# A minibinder for a glycerol dehydratase reactivase small subunit

The target was a glycerol dehydratase reactivase beta/small subunit family protein from Cetobacterium sp., possibly a single domain of it.

Target sequence: MEKHISIVILKNSEVFFDDNLKNILYGIEEEGIPFVVEDRKEMDSDVLGNEASQISKLDVGIGIGINSITLYHEKLEFGKALFKLTLKEKRERYRALGINSARLIKGVYFKLDGWEVNG

Starting binder sequence: MLKIKSKEQARKILKKEFDKEKDEEIKNIIVRLILAISADVEAKDNDDEFYAMGFKIPKEKALKILDKLGIDYEISPA

Predicted structure:
């Protein structure tokens, strides 16, 4: 598989980008990092996010599963996602996830107002 | 270099503290420590900062957090 020079987002094919979820993409765009989205049959956000980070040439992946959304760096072991969100978050949280995925690459200050770390 | 004695225990303690912390600067220090531990990367250091995965971590504040939380660490001479 060709490794993408971008943040990779692997999304379960049954999950759709509604107005709230699209804010992940807006956050990445705001930070100026390219991204690609690919659909998968896989349902588990940790499987998707872990794989996404390994495919990404920028070493950062987002997994959008049926129940949750994960952010991985390729060095993080399965189950140790940096961030994990539900599918019932406010749009600001999704936007910050996108921002932080880009900032993980840049090595700069994360946008963490009101955040919790899952894992 | 910063060495955390029990990384999995430290990761759990730091996650709890991250969730409670309201100061964004302190949250950023905590999450960067979590990131380094979760990636199994030993942070290098200079006089003022630890470095891991392209991130700078303010040394004095990071050590105060680790001390407050009872997290055991070693610092090798740089």
């Amino acid at each position: 598989m060709e490794k993408h020079i971008s943040i990779v987002i692997l999304k379960n094919s049954e999950v759709f980008f509604d107005d709230n979820l699209k804010n992940i993409l807006y956050g990445i765009e705001e930070e100026g990092i390219p991204f690609v989205v690919e659909d998968r049959k896989e349902m588990d956000s940790d499987v998707l996010g872990n794989e996404a980070s390994q495919i990404s040439k920028l070493d950062v992946g987002i997994g959008i599963g049926i129940n949750s959304i994960t952010l991985y760096h390729e060095k993080l072991e399965f189950g140790k996602a940096l961030f994990k969100l539900t599918l019932k978050e406010k749009r600001e949280r999704y936007r910050a996830l996108g921002i932080n995925s880009a900032r993980l690459i840049k090595g700069v200050y994360f946008k963490l107002d009101g955040w919790e770390v899952n894992g | 270099m910063l060495k955390i004695k029990s990384k999995e225990q430290a990761r759990k303690i730091l996650k709890k503290e991250f969730d409670k912390e309201k100061d964004e600067e302190i949250k950023n220090i905590i999450v960067r420590l979590i990131l380094a531990i979760s990636a199994d990367v030993e942070a290098k250091d200079n006089d003022d900062e630890f470095y891991a995965m392209g991130f700078k971590i303010p040394k004095e504040k990071a050590l105060k957090i680790l001390d407050k939380l009872g997290i055991d660490y070693e610092i090798s001479p740089a």

All structures and binding effects described here were predicted by computation, not observed in experiments.

## The contacts around target L104 and E116

The first variant combined two replacements in the binder, L to V at position 35 and F to L at position 55. Predicted affinity fell sharply. In the starting design, L35 on helix 2 lay against target L76, L82 and L104, while F55 on strand 4 covered target L104, G107 and F110. The variant could not be placed reliably on the target. Shrinking both side chains probably left this hydrophobic surface poorly filled, although their separate effects were unknown.

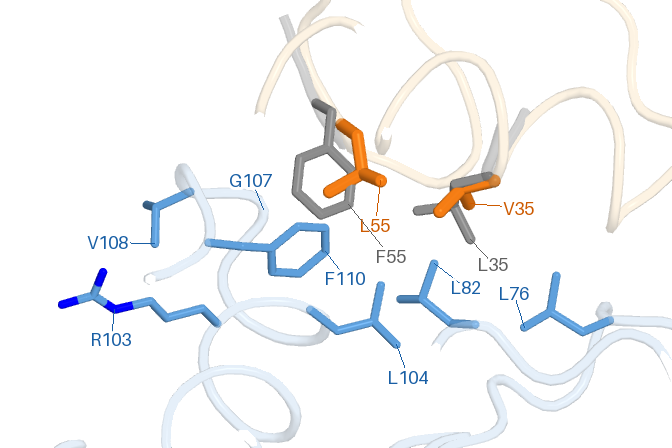
Binder F to L at position 55 and L to V at position 35, with old side chains gray, new ones orange, and target residues, including L76, L82, L104 and F110, blue. Throughout, dashed lines are the polar contacts of just the one model drawn; a bond that most other predictions lack is treated as absent in the text.

The next variant changed the starting design by D to K at position 19 and A to G at position 39. It was expected to be a weaker binder. On helix 1, D19 had rested against target E116, but K19 found no lasting partner despite its complementary charge. On helix 2, A39 had packed against target K75, whereas G39 only grazed K75 and L76. Glycine removes a methyl group and tends to destabilize helices, and either effect may have contributed.

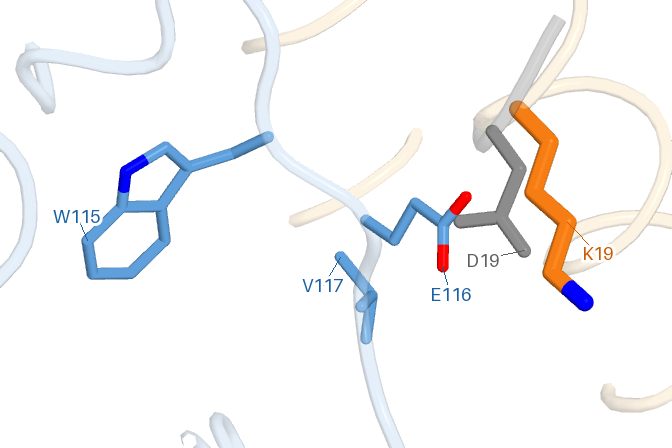
Binder D to K at position 19, beside target W115, E116 and V117.

A single replacement, D to S at position 19, left predicted affinity about the same. Serine gave up the packing against target E116 and merely brushed V117 and N118. The aspartate contact thus seemed dispensable, suggesting that the previous variant had suffered from introducing lysine, glycine or both. The starting design remained the best design so far.

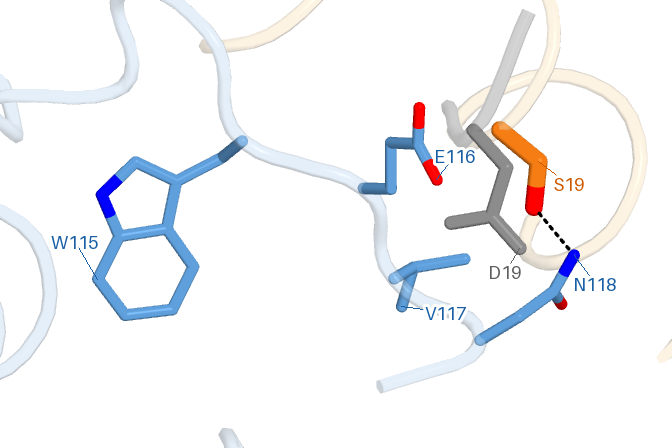
Binder D to S at position 19, near target W115, E116, V117 and N118.

With A to L at position 39 and F to M at position 55, the modelled interface deteriorated. Binder L39 reached target L76 as well as K75, but M55 retained only target G107, losing L104 and F110. Binder E24 and E25 also lost their contacts with target Y109. A flexible methionine may have been a poor substitute for a broad aromatic ring, though the leucine could have shared responsibility.

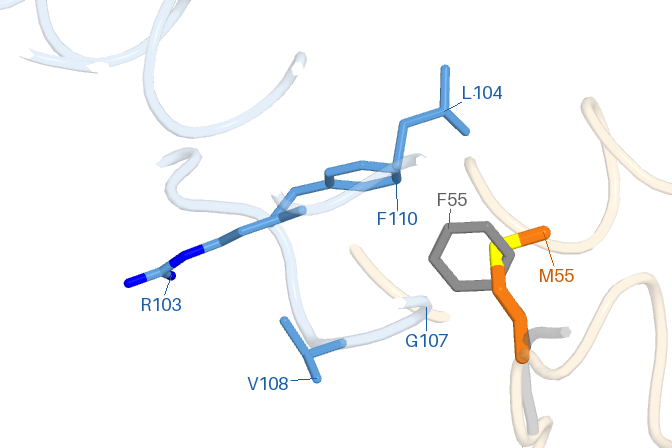
Binder F to M at position 55, with target L104, G107 and F110.

## The binder loops and the face toward target L82

The replacement K to L at position 5 was predicted to weaken binding greatly. Neither side chain at this binder loop position made a persistent target contact. Elsewhere, binder E24 and E25 separated from target Y109, binder K27 left target W115, and binder R11 approached the like charge of target K80. Exchanging a charged residue for a hydrophobic one may have acted indirectly, but the contacts did not explain so large an effect.

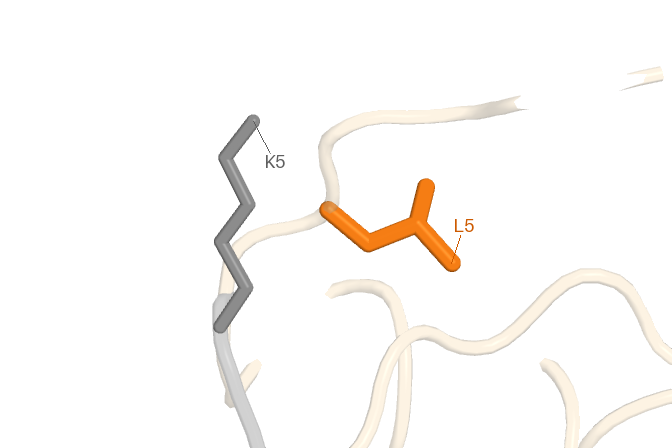
Binder K to L at position 5, with the old binder superimposed on the new pose and no target residue near enough to draw.

The replacement I to F at position 34 was predicted to boost binding greatly. From helix 2, isoleucine had scarcely reached target V117, whereas phenylalanine packed against both L82 and V117. Binder K15 and R32 also gained hydrogen bonds to the target backbone at V117 and G107, respectively, although some contacts with target Y109 and W115 disappeared. The larger ring probably filled a hydrophobic gap between two segments of the target. This variant became the best design so far.

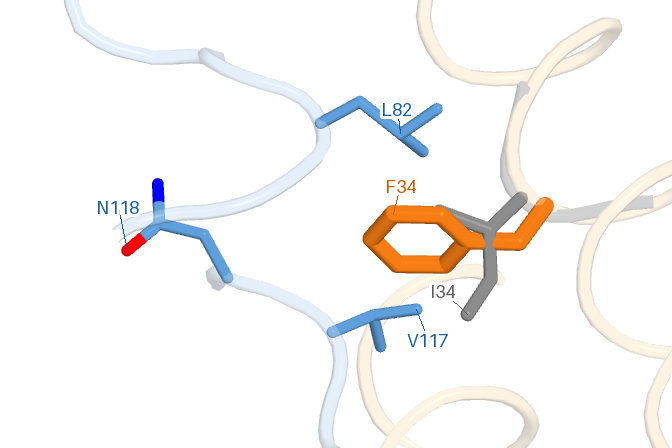
Binder I to F at position 34, facing target L82, V117 and N118.

With F34 carried forward, the next variant introduced V to I at position 41. Predicted affinity fell. In this binder loop, valine had only skimmed target K75, while isoleucine packed against it. The added contact did not explain the decline, but it illustrated that more packing need not give a better prediction. V41 was kept.

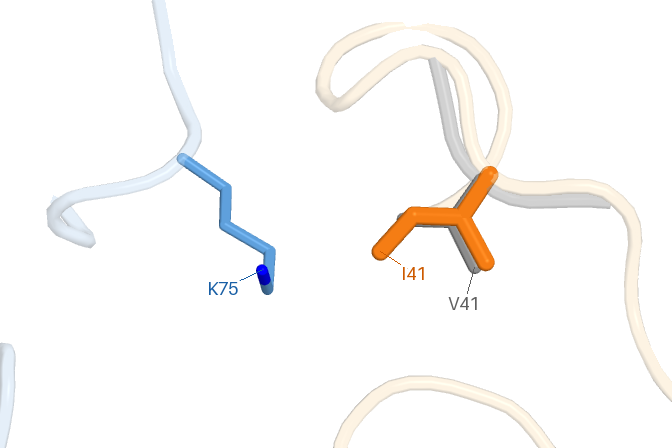
Binder V to I at position 41, next to target K75.

Combining V to F at position 31 with M to Q at position 53 made the modelled interface deteriorate severely. V31 on helix 2 had contacted target F110, and M53 in a binder loop had lain against target H73 and K75. No dependable bound arrangement emerged for the variant. The ring may have been too bulky for position 31, or glutamine too polar to replace the methionine packing; the pair could not distinguish these explanations.

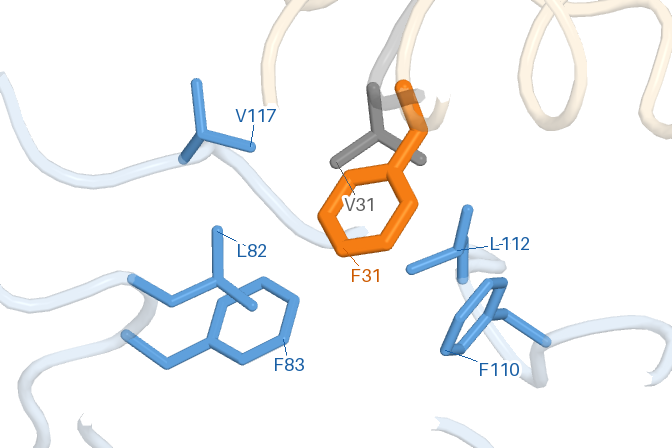
Binder V to F at position 31, among target L82, F83, F110, L112 and V117.

A variant carrying R to Y at position 11 and F to H at position 34 was expected to be a much weaker binder. On helix 1, Y11 preserved the packing against target K80 while removing a close pairing of positive charges. H34, however, held neither target L82 nor V117. A smaller, more polar ring plausibly suited these hydrophobic partners poorly, although a cost from the tyrosine could not be excluded.

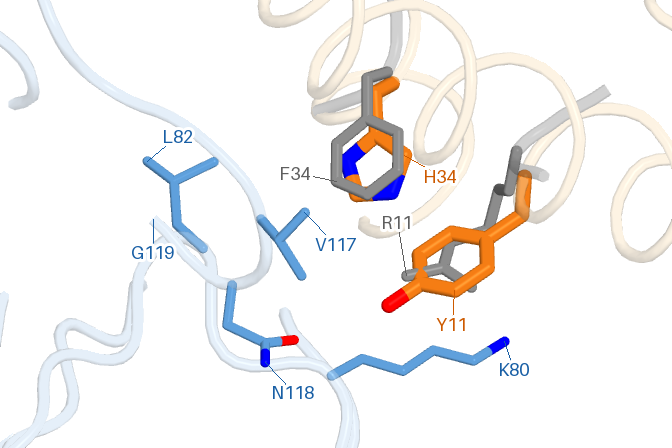
Binder R to Y at position 11 and F to H at position 34, with target K80, L82 and V117.

## The helices along the target's C-terminal loop

The replacements N to I at position 28 and A to K at position 39 were predicted to diminish binding greatly. N28 on helix 2 had packed against target Y109, F110 and L112 and formed a hydrogen bond to the F110 backbone, while binder A39 had touched target K75. The variant's position on the target was uncertain. An isoleucine side chain cannot form that hydrogen bond, and lysine could have brought both bulk and charge repulsion to target K75.

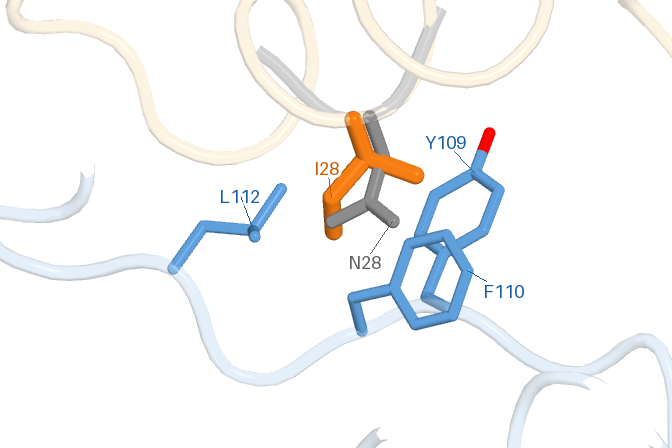
Binder N to I at position 28, with the variant superimposed on the earlier design's pose beside target Y109, F110 and L112.

After N to S at position 28 and R to I at position 32, predicted affinity was essentially unchanged. Both new side chains on helix 2 packed against target Y109, but the old hydrogen bonds to the target backbone at F110, G107 and V108 were gone. Added packing of binder V31 against target F83, and of binder F55 against target L104 and V108, may have compensated. Losing the F110 hydrogen bond therefore seemed insufficient to explain the preceding result. Neither replacement was retained.

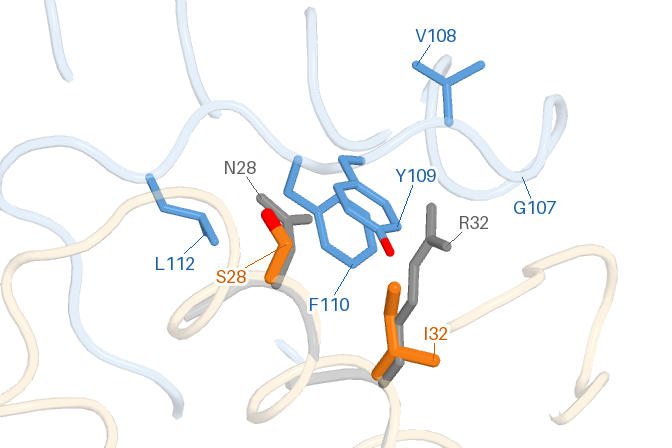
Binder N to S at position 28 and R to I at position 32, along target G107, V108, Y109, F110 and L112.

With F to Y at position 18, predicted affinity fell steeply. F18 on helix 1 had nestled among target L112, W115, E116 and V117. Tyrosine kept most of this packing but met W115 through a hydrogen bond to its backbone instead. Binder K15 and D19 lost contacts too, yet the same losses had been tolerated in the previous variant. The added hydroxyl may have been costly to accommodate in this largely hydrophobic site, even with a bonding partner.

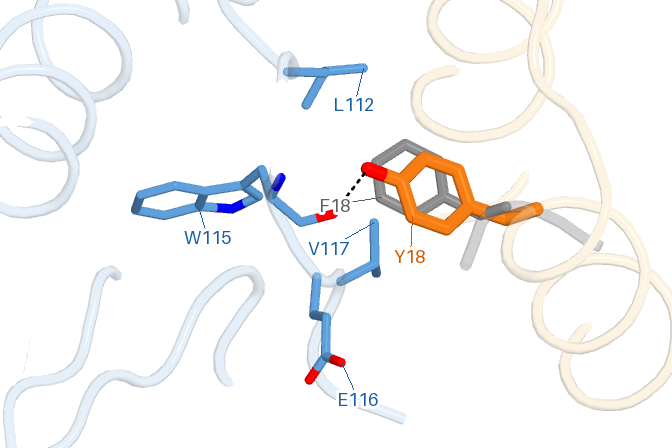
Binder F to Y at position 18, amid target L112, W115, E116 and V117.

The next variant paired F to I at position 34 with D to N at position 45 and was expected to be a weaker binder. The restored isoleucine lost the ring's packing against target L82 and V117, and the hydrogen bonds from binder K15 and R32 that had arrived with F34 vanished. Position 45, on binder strand 2, had no stable target contact in either form. Removal of the ring was thus the likelier cause.

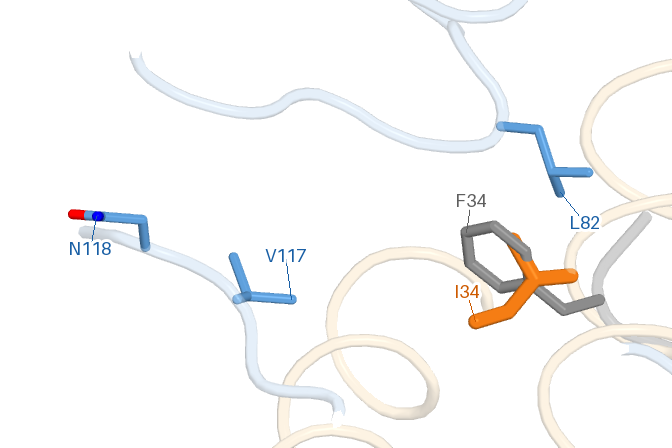
Binder F to I at position 34, opposite target L82, V117 and N118.

Together, N to Q at position 28 and E to D at position 42 were predicted to strengthen binding. Glutamine, longer by a methylene group, kept the hydrogen bond to the target F110 backbone and the packing against Y109 and L112, though it no longer packed against F110. Binder loop position 42 had no regular target partner before or after.

Elsewhere, binder R11 and K27 gained hydrogen bonds to the target backbone at N118 and L112, respectively, and binder L35 regained target L104. Binder E24 lost target L112, and binder F18 lost target W115. The longer amide may have let the helices settle differently, but neither replacement was tested alone. Both joined F34 in the best design so far.

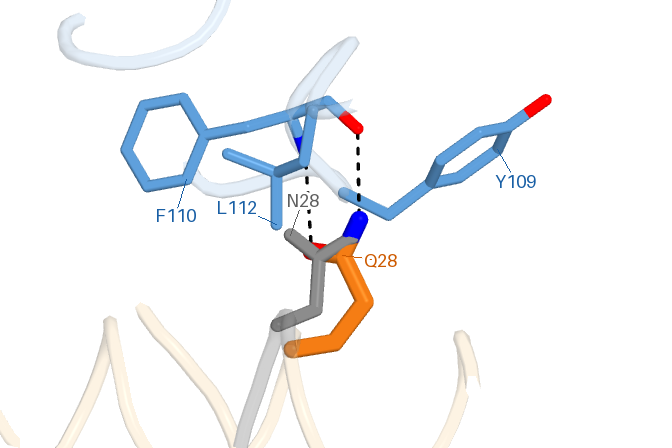
Binder N to Q at position 28, alongside target Y109, F110 and L112.

## The surfaces around target F110 and V117

The replacement V to I at position 31 made no appreciable difference to predicted affinity. Valine had packed against target F110, and isoleucine additionally reached L82, F83, L112 and V117. Meanwhile, binder K27 lost its hydrogen bond to target L112, and binder M53 parted from target K75. The site apparently had room for another methyl group, with gains and losses perhaps cancelling. V31 stayed.

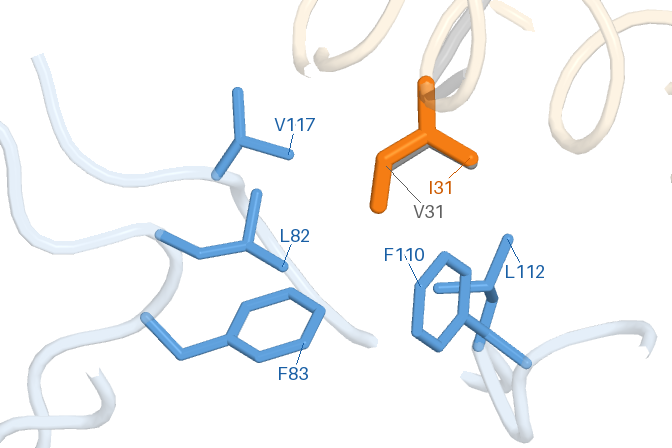
Binder V to I at position 31, with target L82, F83, F110, L112 and V117.

When D to S at position 19 was applied to the best design so far, predicted affinity held roughly steady. Serine exchanged the aspartate's packing against target E116 for a hydrogen bond to it. Binder V31 gained packing against target V117, while binder K15 lost its hydrogen bond there. Position 19 again appeared to tolerate a small polar residue, and D19 was kept.

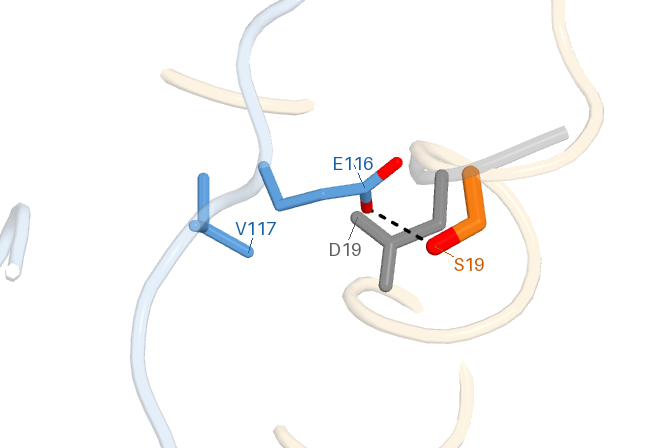
Binder D to S at position 19, beside target E116 and V117.

With F to I at position 34 and F to H at position 55, the modelled interface deteriorated greatly. I34 lost target V117 and made only glancing contact with L82. H55 still lay against target L104, G107 and F110 and added a hydrogen bond to the L104 backbone, but lost V108. Binder R11 and K15 also lost their hydrogen bonds to the target backbone. Earlier variants implicated the loss of F34, and a polar ring at position 55 may have added to the cost.

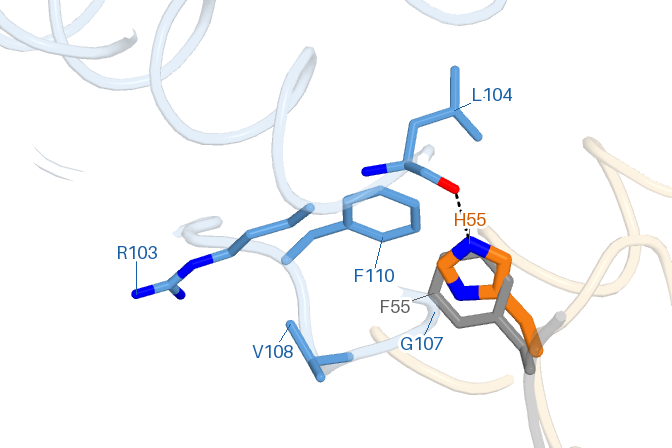
Binder F to H at position 55, over target L104, G107, V108 and F110.

## The interface as a whole

The best design overall carried N to Q at position 28, I to F at position 34 and E to D at position 42. It was expected to be a much stronger binder than the starting design, and its interface was modelled with confidence.

Final binder sequence: MLKIKSKEQARKILKKEFDKEKDEEIKQIIVRLFLAISADVDAKDNDDEFYAMGFKIPKEKALKILDKLGIDYEISPA

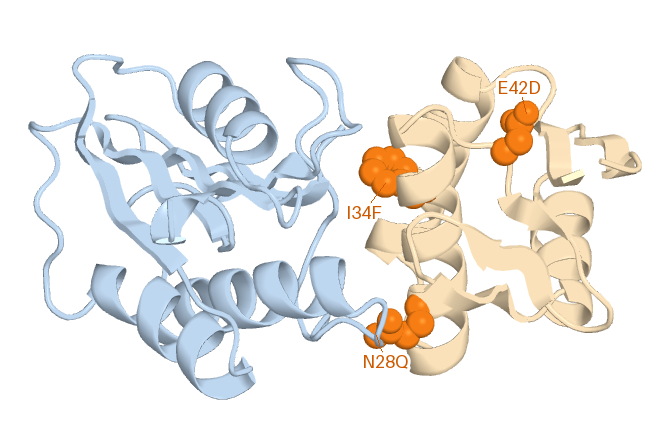
The whole final complex, with the target pale blue, the binder pale orange, and side chains that differ from the start as orange spheres.

The predictions favored a hydrophobic binder face built around three phenylalanines: F34 between target L82 and V117, F18 against target L112, E116 and V117, and F55 over target L104, G107, V108 and F110. Single replacements supported F34 and F18, whereas the evidence for F55, L35 and M53 came only from pairs. Binder position 31 suited valine or isoleucine.

Around this core, the favored design used binder R11, K15, K27 and Q28 to form hydrogen bonds with the backbone of the target's C-terminal loop, while position 19 accepted aspartate or serine. The predictions argued against tyrosine at binder position 18, smaller or more polar residues at 34, leucine at 5 and isoleucine at 41. Less directly, they discouraged an aromatic ring at 31 and the replacements tried for L35, A39, M53 and F55. Above all, they favored nonpolar side chains sized to fit the target's hydrophobic surface, since an extra contact or hydrogen bond alone did not reliably raise predicted affinity.